Our target is SAMN04515680_1976, a protein of the UPF0102 family from Actinomycetes. The site is one face of a helix rich in arginine and alanine, together with the loops and strand beside it.

Here is the target: MAEKDELGRRGEQVAAEWLHENGYTLIDRNWRCPSGELDLVLRHGTTLVFVEVKTRSSLTFGHPFEAITSRKAARLRRLAAAWCREREPGAVAVRIDAIAVTDAWSDRPVVEHLTGIA

And here is our starting design, a helical minibinder of 90 residues: MDEILRRFLEALIRSGKAKNPQYLALSVDAIYGMLRSYRRTGNEDYREDAVESIKKLDKEEIRILIEVIEKNFGDDETAMVTAELLKEFL

The site runs along the target's helix from S70 to R85, then through a loop into the strand at A93 and V94, with G116 and A118 nearby. Every structure and effect on binding comes from a prediction, so treat each as a plausible guess that nobody has measured. We compare each candidate with the best design so far.

## Candidate 1

We begin with D2A+S27M+D49E. The binder's D2 and D49 form salt bridges with target R77 and R71, respectively, while S27 only grazes target A81. The combination is predicted to be strongly beneficial, and we carry all three edits forward.

Now A2 rests on target G116, M27 lies against R78 and A81, and E49 packs along R71 while keeping the salt bridge. The longer side chains at 27 and 49 probably cover more of the target helix, though we cannot credit any one edit.

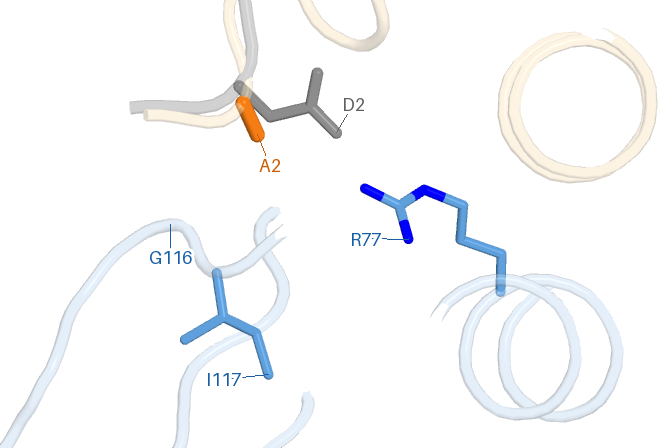
D2A near target R77, G116 and I117, with the old side chain gray, the new one orange and target residues blue. Throughout, dashed lines are the polar contacts of just the one model drawn; the text counts only contacts that most of the models share.

## Candidate 2

M1L changes the binder's first residue, which brushes target G116. This is predicted to be neutral. Leucine only skims target G116 and A118, presumably too lightly to matter, so M1 stays.

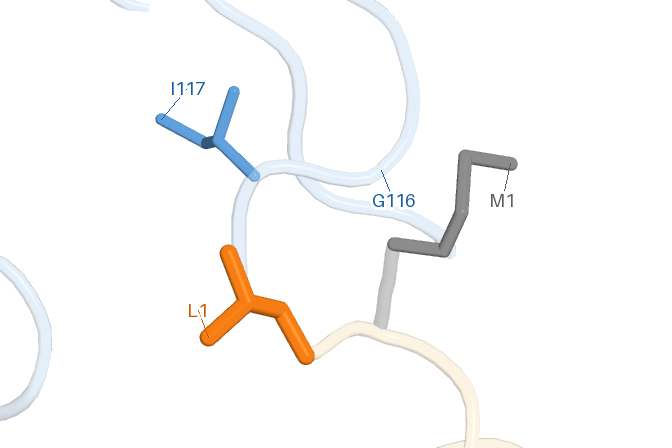
M1L beside target G116 and I117, with the old binder laid onto the new pose.

## Candidate 3

Now consider L9Y+N20I+S53E. Binder L9 touches target A93, N20 hydrogen-bonds to the backbone of target C84, and S53 just reaches target R78. Together, the edits are predicted to be neutral, and we leave them behind.

Y9 adds packing and a backbone hydrogen bond at target V92, I20 lies against target C84, R85 and E88, and E53 forms a salt bridge with target R78. These gains may be offset by losing N20's hydrogen bond and binder M34's contacts with target S70 and R71.

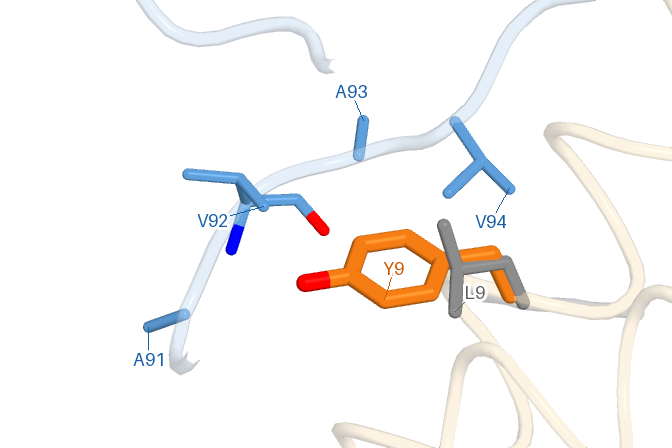
L9Y with target A91, V92, A93 and V94.

## Candidate 4

M34A shortens a side chain in the binder's second helix that spans target S70, R71 and A74. It is predicted to be strongly deleterious. Alanine makes no lasting contact, and binder A30 also loses target A74. Methionine's long, flexible chain seems to hold this end of the interface together.

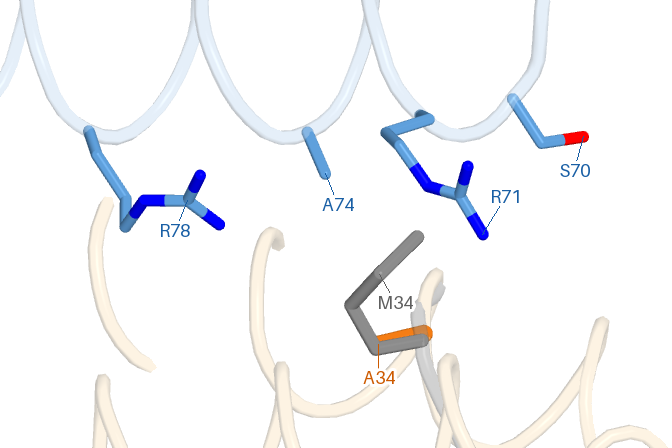
M34A opposite target S70, R71, A74 and R78.

## Candidate 5

What about N20W, at the binder loop residue that hydrogen-bonds to the backbone of target C84? The predicted effect is neutral, and N20 stays. Tryptophan leans on target R85, but the original bond goes, as does binder Y23's hydrogen bond to R85. It looks like an even trade.

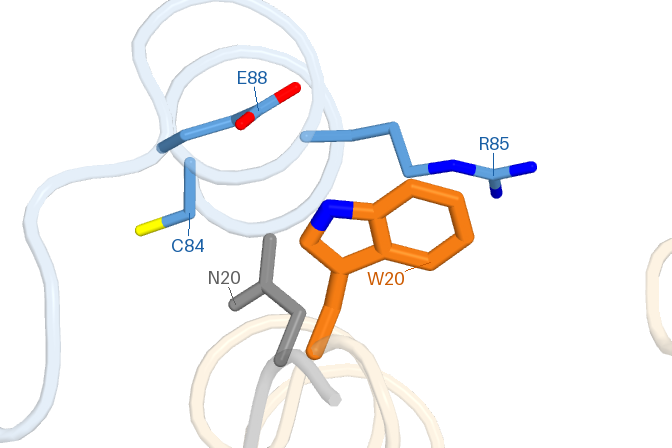
N20W with target C84, R85 and E88.

## Candidate 6

R40K swaps one positive residue for another in the second helix, where arginine has no persistent target contact. The swap is predicted to be neutral and is not kept. Lysine finds no partner either, which likely explains the result, although binder A30 loses touch with target R77.

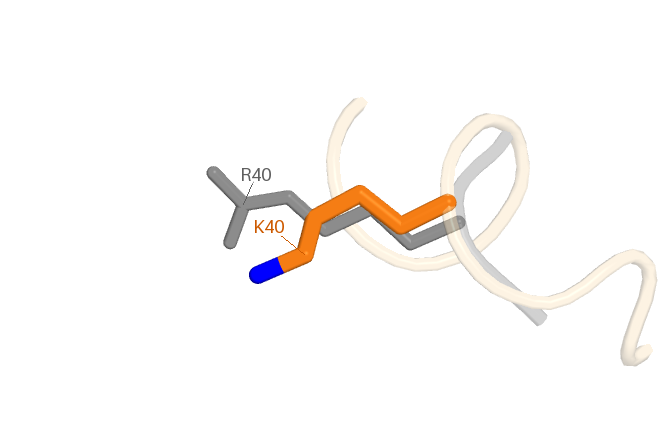
R40K, with no target residue close enough to draw.

## Candidate 7

With A30L, we enlarge a second-helix residue that sits against target A74 and R77. This edit is predicted to be highly deleterious. Leucine keeps both contacts and adds target R78, but binder M34 loses target S70 and R71, and binder E49 stops packing against R71. The extra bulk may prop the helices apart.

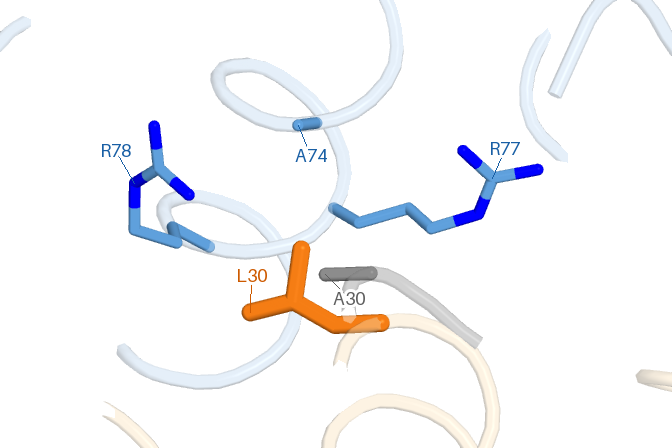
A30L facing target A74, R77 and R78.

## Candidate 8

Farther along that helix, S37N replaces a serine that hydrogen-bonds to target S70. Asparagine is predicted to be deleterious. It still bonds to S70, so the contacts do not explain the difference.

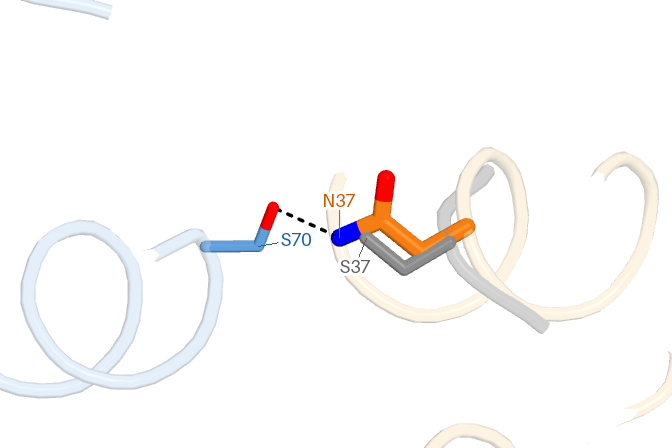
S37N beside target S70.

## Candidate 9

L26V takes us to the middle of the interface, where the leucine nestles among target A80, A81 and V94. The edit is predicted to be strongly deleterious.

Valine loses A80 and the binder shifts. New contacts appear, including binder L9 with target A91, but the binder gives up its packing on target G116 and A93 and its hydrogen bond to C84. Valine is shorter and branches close to the backbone, so it probably cannot fill this hydrophobic patch from the same pose.

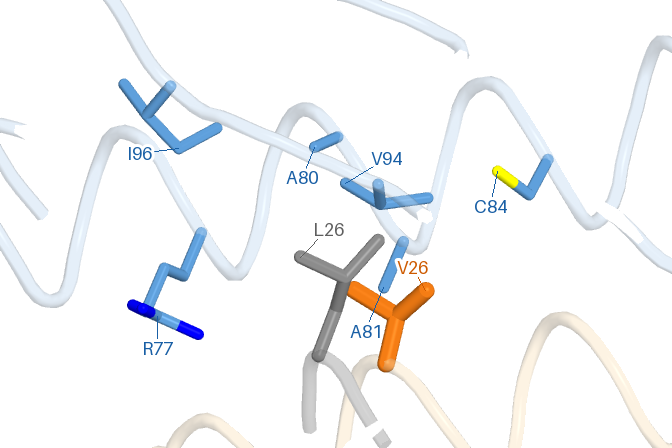
L26V among target R77, A80, A81, C84, V94 and I96.

## Candidate 10

Next is L9F+Y23D+E49D. Binder L9 touches target A93, Y23 covers target A81 and R85 and hydrogen-bonds to the latter, and E49 packs and pairs with target R71. As a set, these edits are predicted to be highly deleterious.

F9 adds target V92, D23 touches target C84 and R85, and D49 keeps only the salt bridge. Binder N20 and Q22 lose their hydrogen bonds to the target backbone at C84 and V92. Removing the tyrosine ring is a plausible cause, but the edits are not separated.

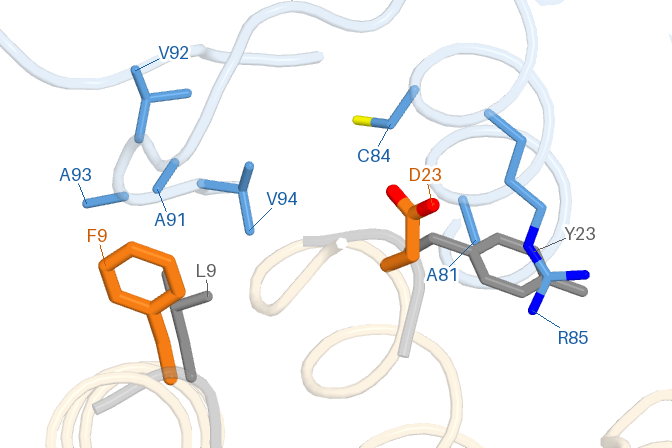
Y23D and L9F with target A81, C84, R85 and A91 through V94.

## Candidate 11

S53W puts a large ring in the third helix, where serine scarcely meets target R78. The predicted effect is strongly deleterious. Tryptophan does pack against target A74 and R78, so the contacts offer no clear explanation; perhaps it crowds the arginine.

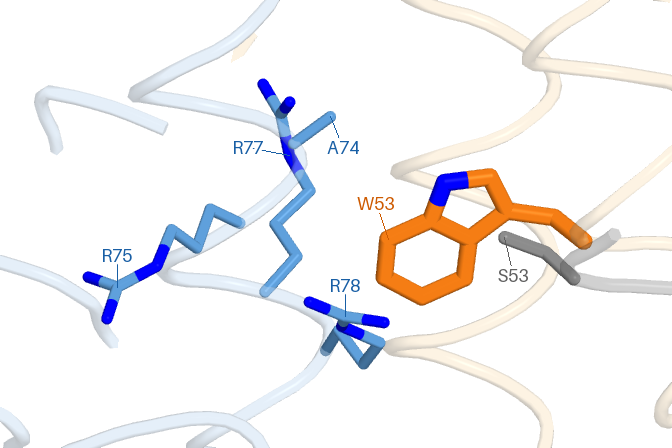
S53W near target A74, R75, R77 and R78.

## Candidate 12

Also in the third helix, D45S replaces an aspartate in glancing contact with target R71. Serine is predicted to be beneficial, and it joins the best design so far. It hydrogen-bonds to R71, which suggests that a small, well-placed hydroxyl can serve better than an opposite charge that never forms a salt bridge.

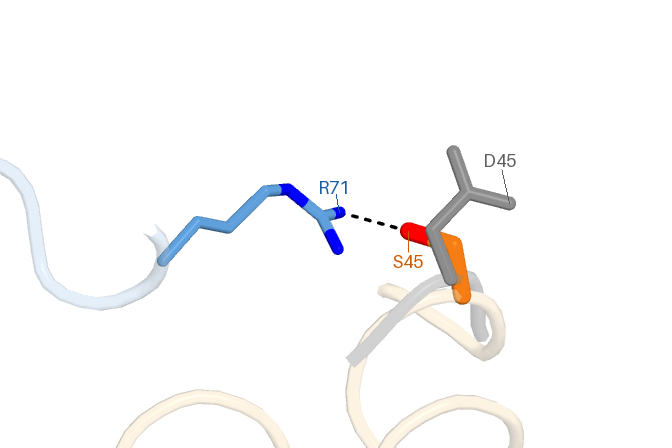
D45S beside target R71.

## Candidate 13

S53Q returns us to the serine at the edge of target R78. Glutamine is predicted to be strongly deleterious. It lies against R78, while binder E49 loses a salt bridge it had been making with that arginine. Elsewhere, binder Y46 gains a hydrogen bond to target R71, and A2 loses a backbone hydrogen bond to target A118.

Like tryptophan, glutamine may intrude on R78 without balancing its charge. That would fit glutamate being tolerated here, though we saw it only alongside other edits.

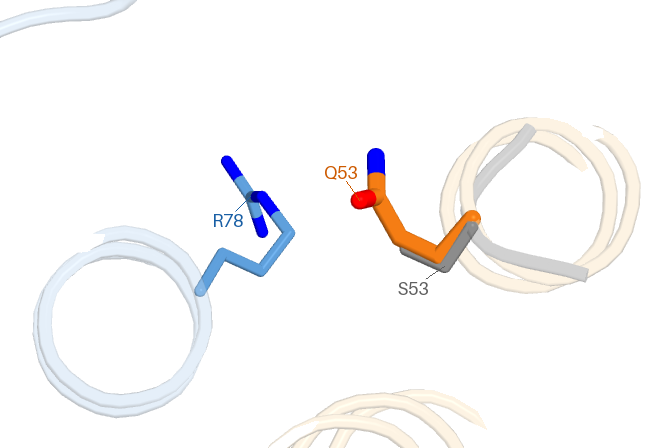
S53Q next to target R78.

## Candidate 14

L5F+L9V+S37H alters both ends of the interface. In the starting design, first-helix residues L5 and L9 rest on target V94 and A93, and S37 hydrogen-bonds to target S70. This candidate is predicted to be highly deleterious. No reliable pose emerges, so we cannot inspect the new contacts or assign blame.

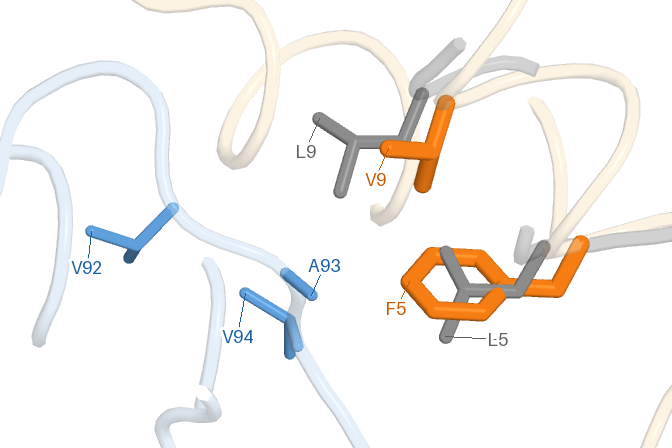
L9V and L5F with target V92, A93 and V94.

## Candidate 15

Now take L9E+Q22K+A30S. Binder L9 touches target A93, and A30 touches target A74 and R77. Binder Q22 packs against target C84 and V94 and hydrogen-bonds to the backbone of G90 and V92. The combination is predicted to be strongly deleterious, and the binder's placement becomes uncertain.

Lysine cannot both donate and accept hydrogen bonds as glutamine does, and the other edits put polar groups at packing positions. Any of these could contribute.

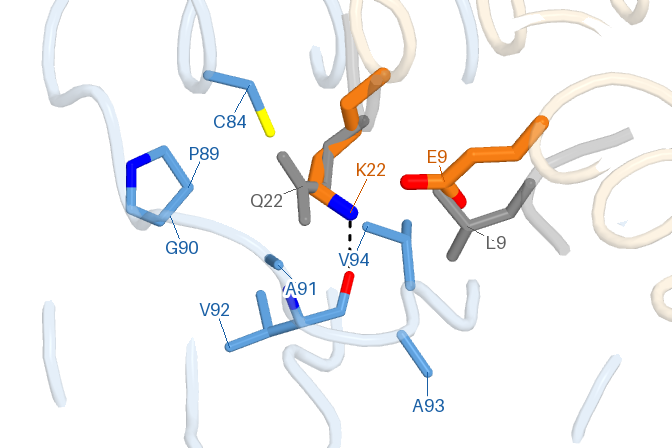
Q22K and L9E with target C84 and P89 through V94.

## Candidate 16

D29T changes a second-helix aspartate that both packs against target R77 and forms a salt bridge with it. The edit is predicted to be beneficial, so we carry it forward.

Threonine keeps the packing without the salt bridge. Binder M1 now settles on target R77 and L9 reaches target V94, although A2 loses its backbone bond to target A118. Arginine has a long nonpolar stem, and covering it may be worth more here than pairing with its exposed charge.

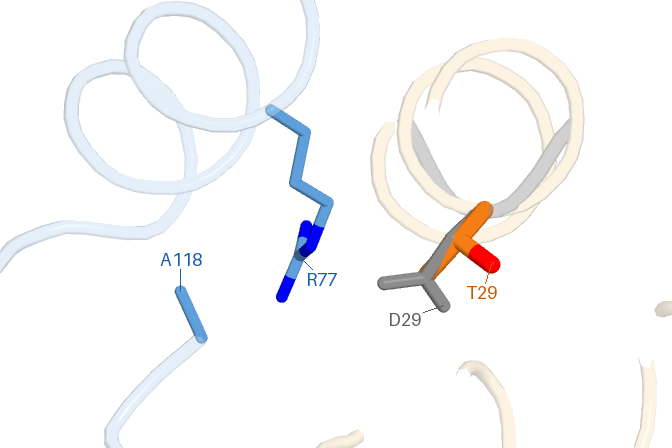
D29T with target R77 and A118.

## Candidate 17

We revisit N20W, now with S45 and T29 in the binder. The asparagine still bonds to the backbone of target C84. Once again the edit is predicted to be neutral, and N20 stays. Tryptophan lies against target R85 and E88, apparently just making up for the lost bond.

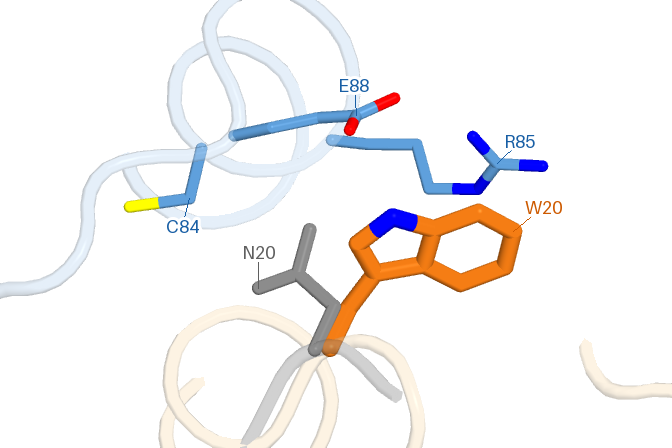
N20W beside target C84, R85 and E88.

## Candidate 18

In M1Y+L26M+M27R, we change M1, which touches target R77; L26, which contacts target R77, A80, A81 and V94; and M27, which covers target R78 and A81. Together they are predicted to be strongly deleterious. There is no trustworthy pose to examine. An arginine facing target R78 could be repelled, but the other edits may matter too.

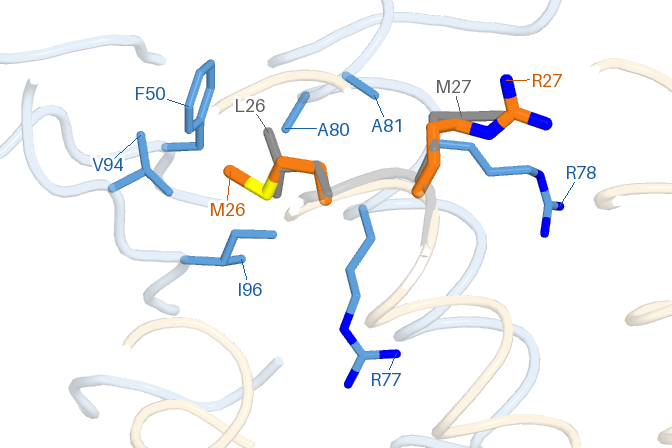
L26M and M27R with target F50, R77, R78, A80, A81, V94 and I96.

## What this target wants

The best design overall is candidate 16, carrying D2A+S27M+D29T+D45S+D49E. It is predicted to bind far better than the starting design, with a confidently modelled interface.

Here is its sequence: MAEILRRFLEALIRSGKAKNPQYLALMVTAIYGMLRSYRRTGNESYREEAVESIKKLDKEEIRILIEVIEKNFGDDETAMVTAELLKEFL

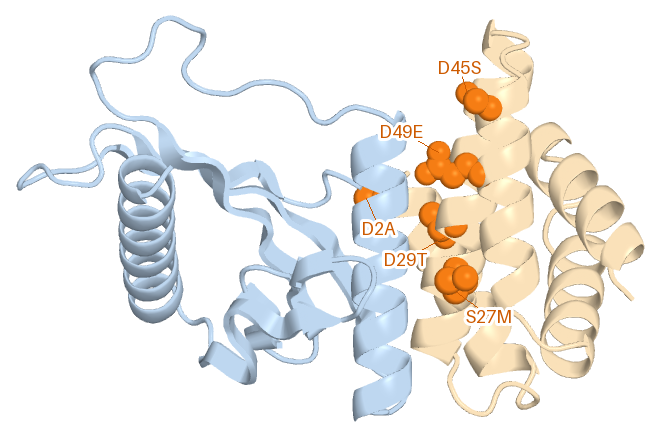
The final complex, with the target pale blue, the binder pale orange and side chains that differ from the start as orange spheres.

The predictions favor a binder helix whose side chains match the space along the target helix. That means leucine at 26 against target A80, A81 and V94, a small alanine at 30, and a long methionine at 34 over target S70 and A74. They also support binder Q22 for bonding to the target's loop backbone, aromatic Y23 over target R85, and M27 over target R78, though these were varied only in combinations. The same caution applies to binder L9 on the target strand.

Around that core, the predictions favor serines at binder positions 37 and 45 for hydrogen bonds to target S70 and R71, threonine at 29 against target R77, and glutamate at 49 between target R71 and R78. Binder positions 1, 20 and 40 show some tolerance.

They argue against shortening binder residues 26 or 34, enlarging 30 or 37, or placing a larger uncharged residue at 53. On this surface, an added contact appears to help only when it leaves the neighboring side chains well seated.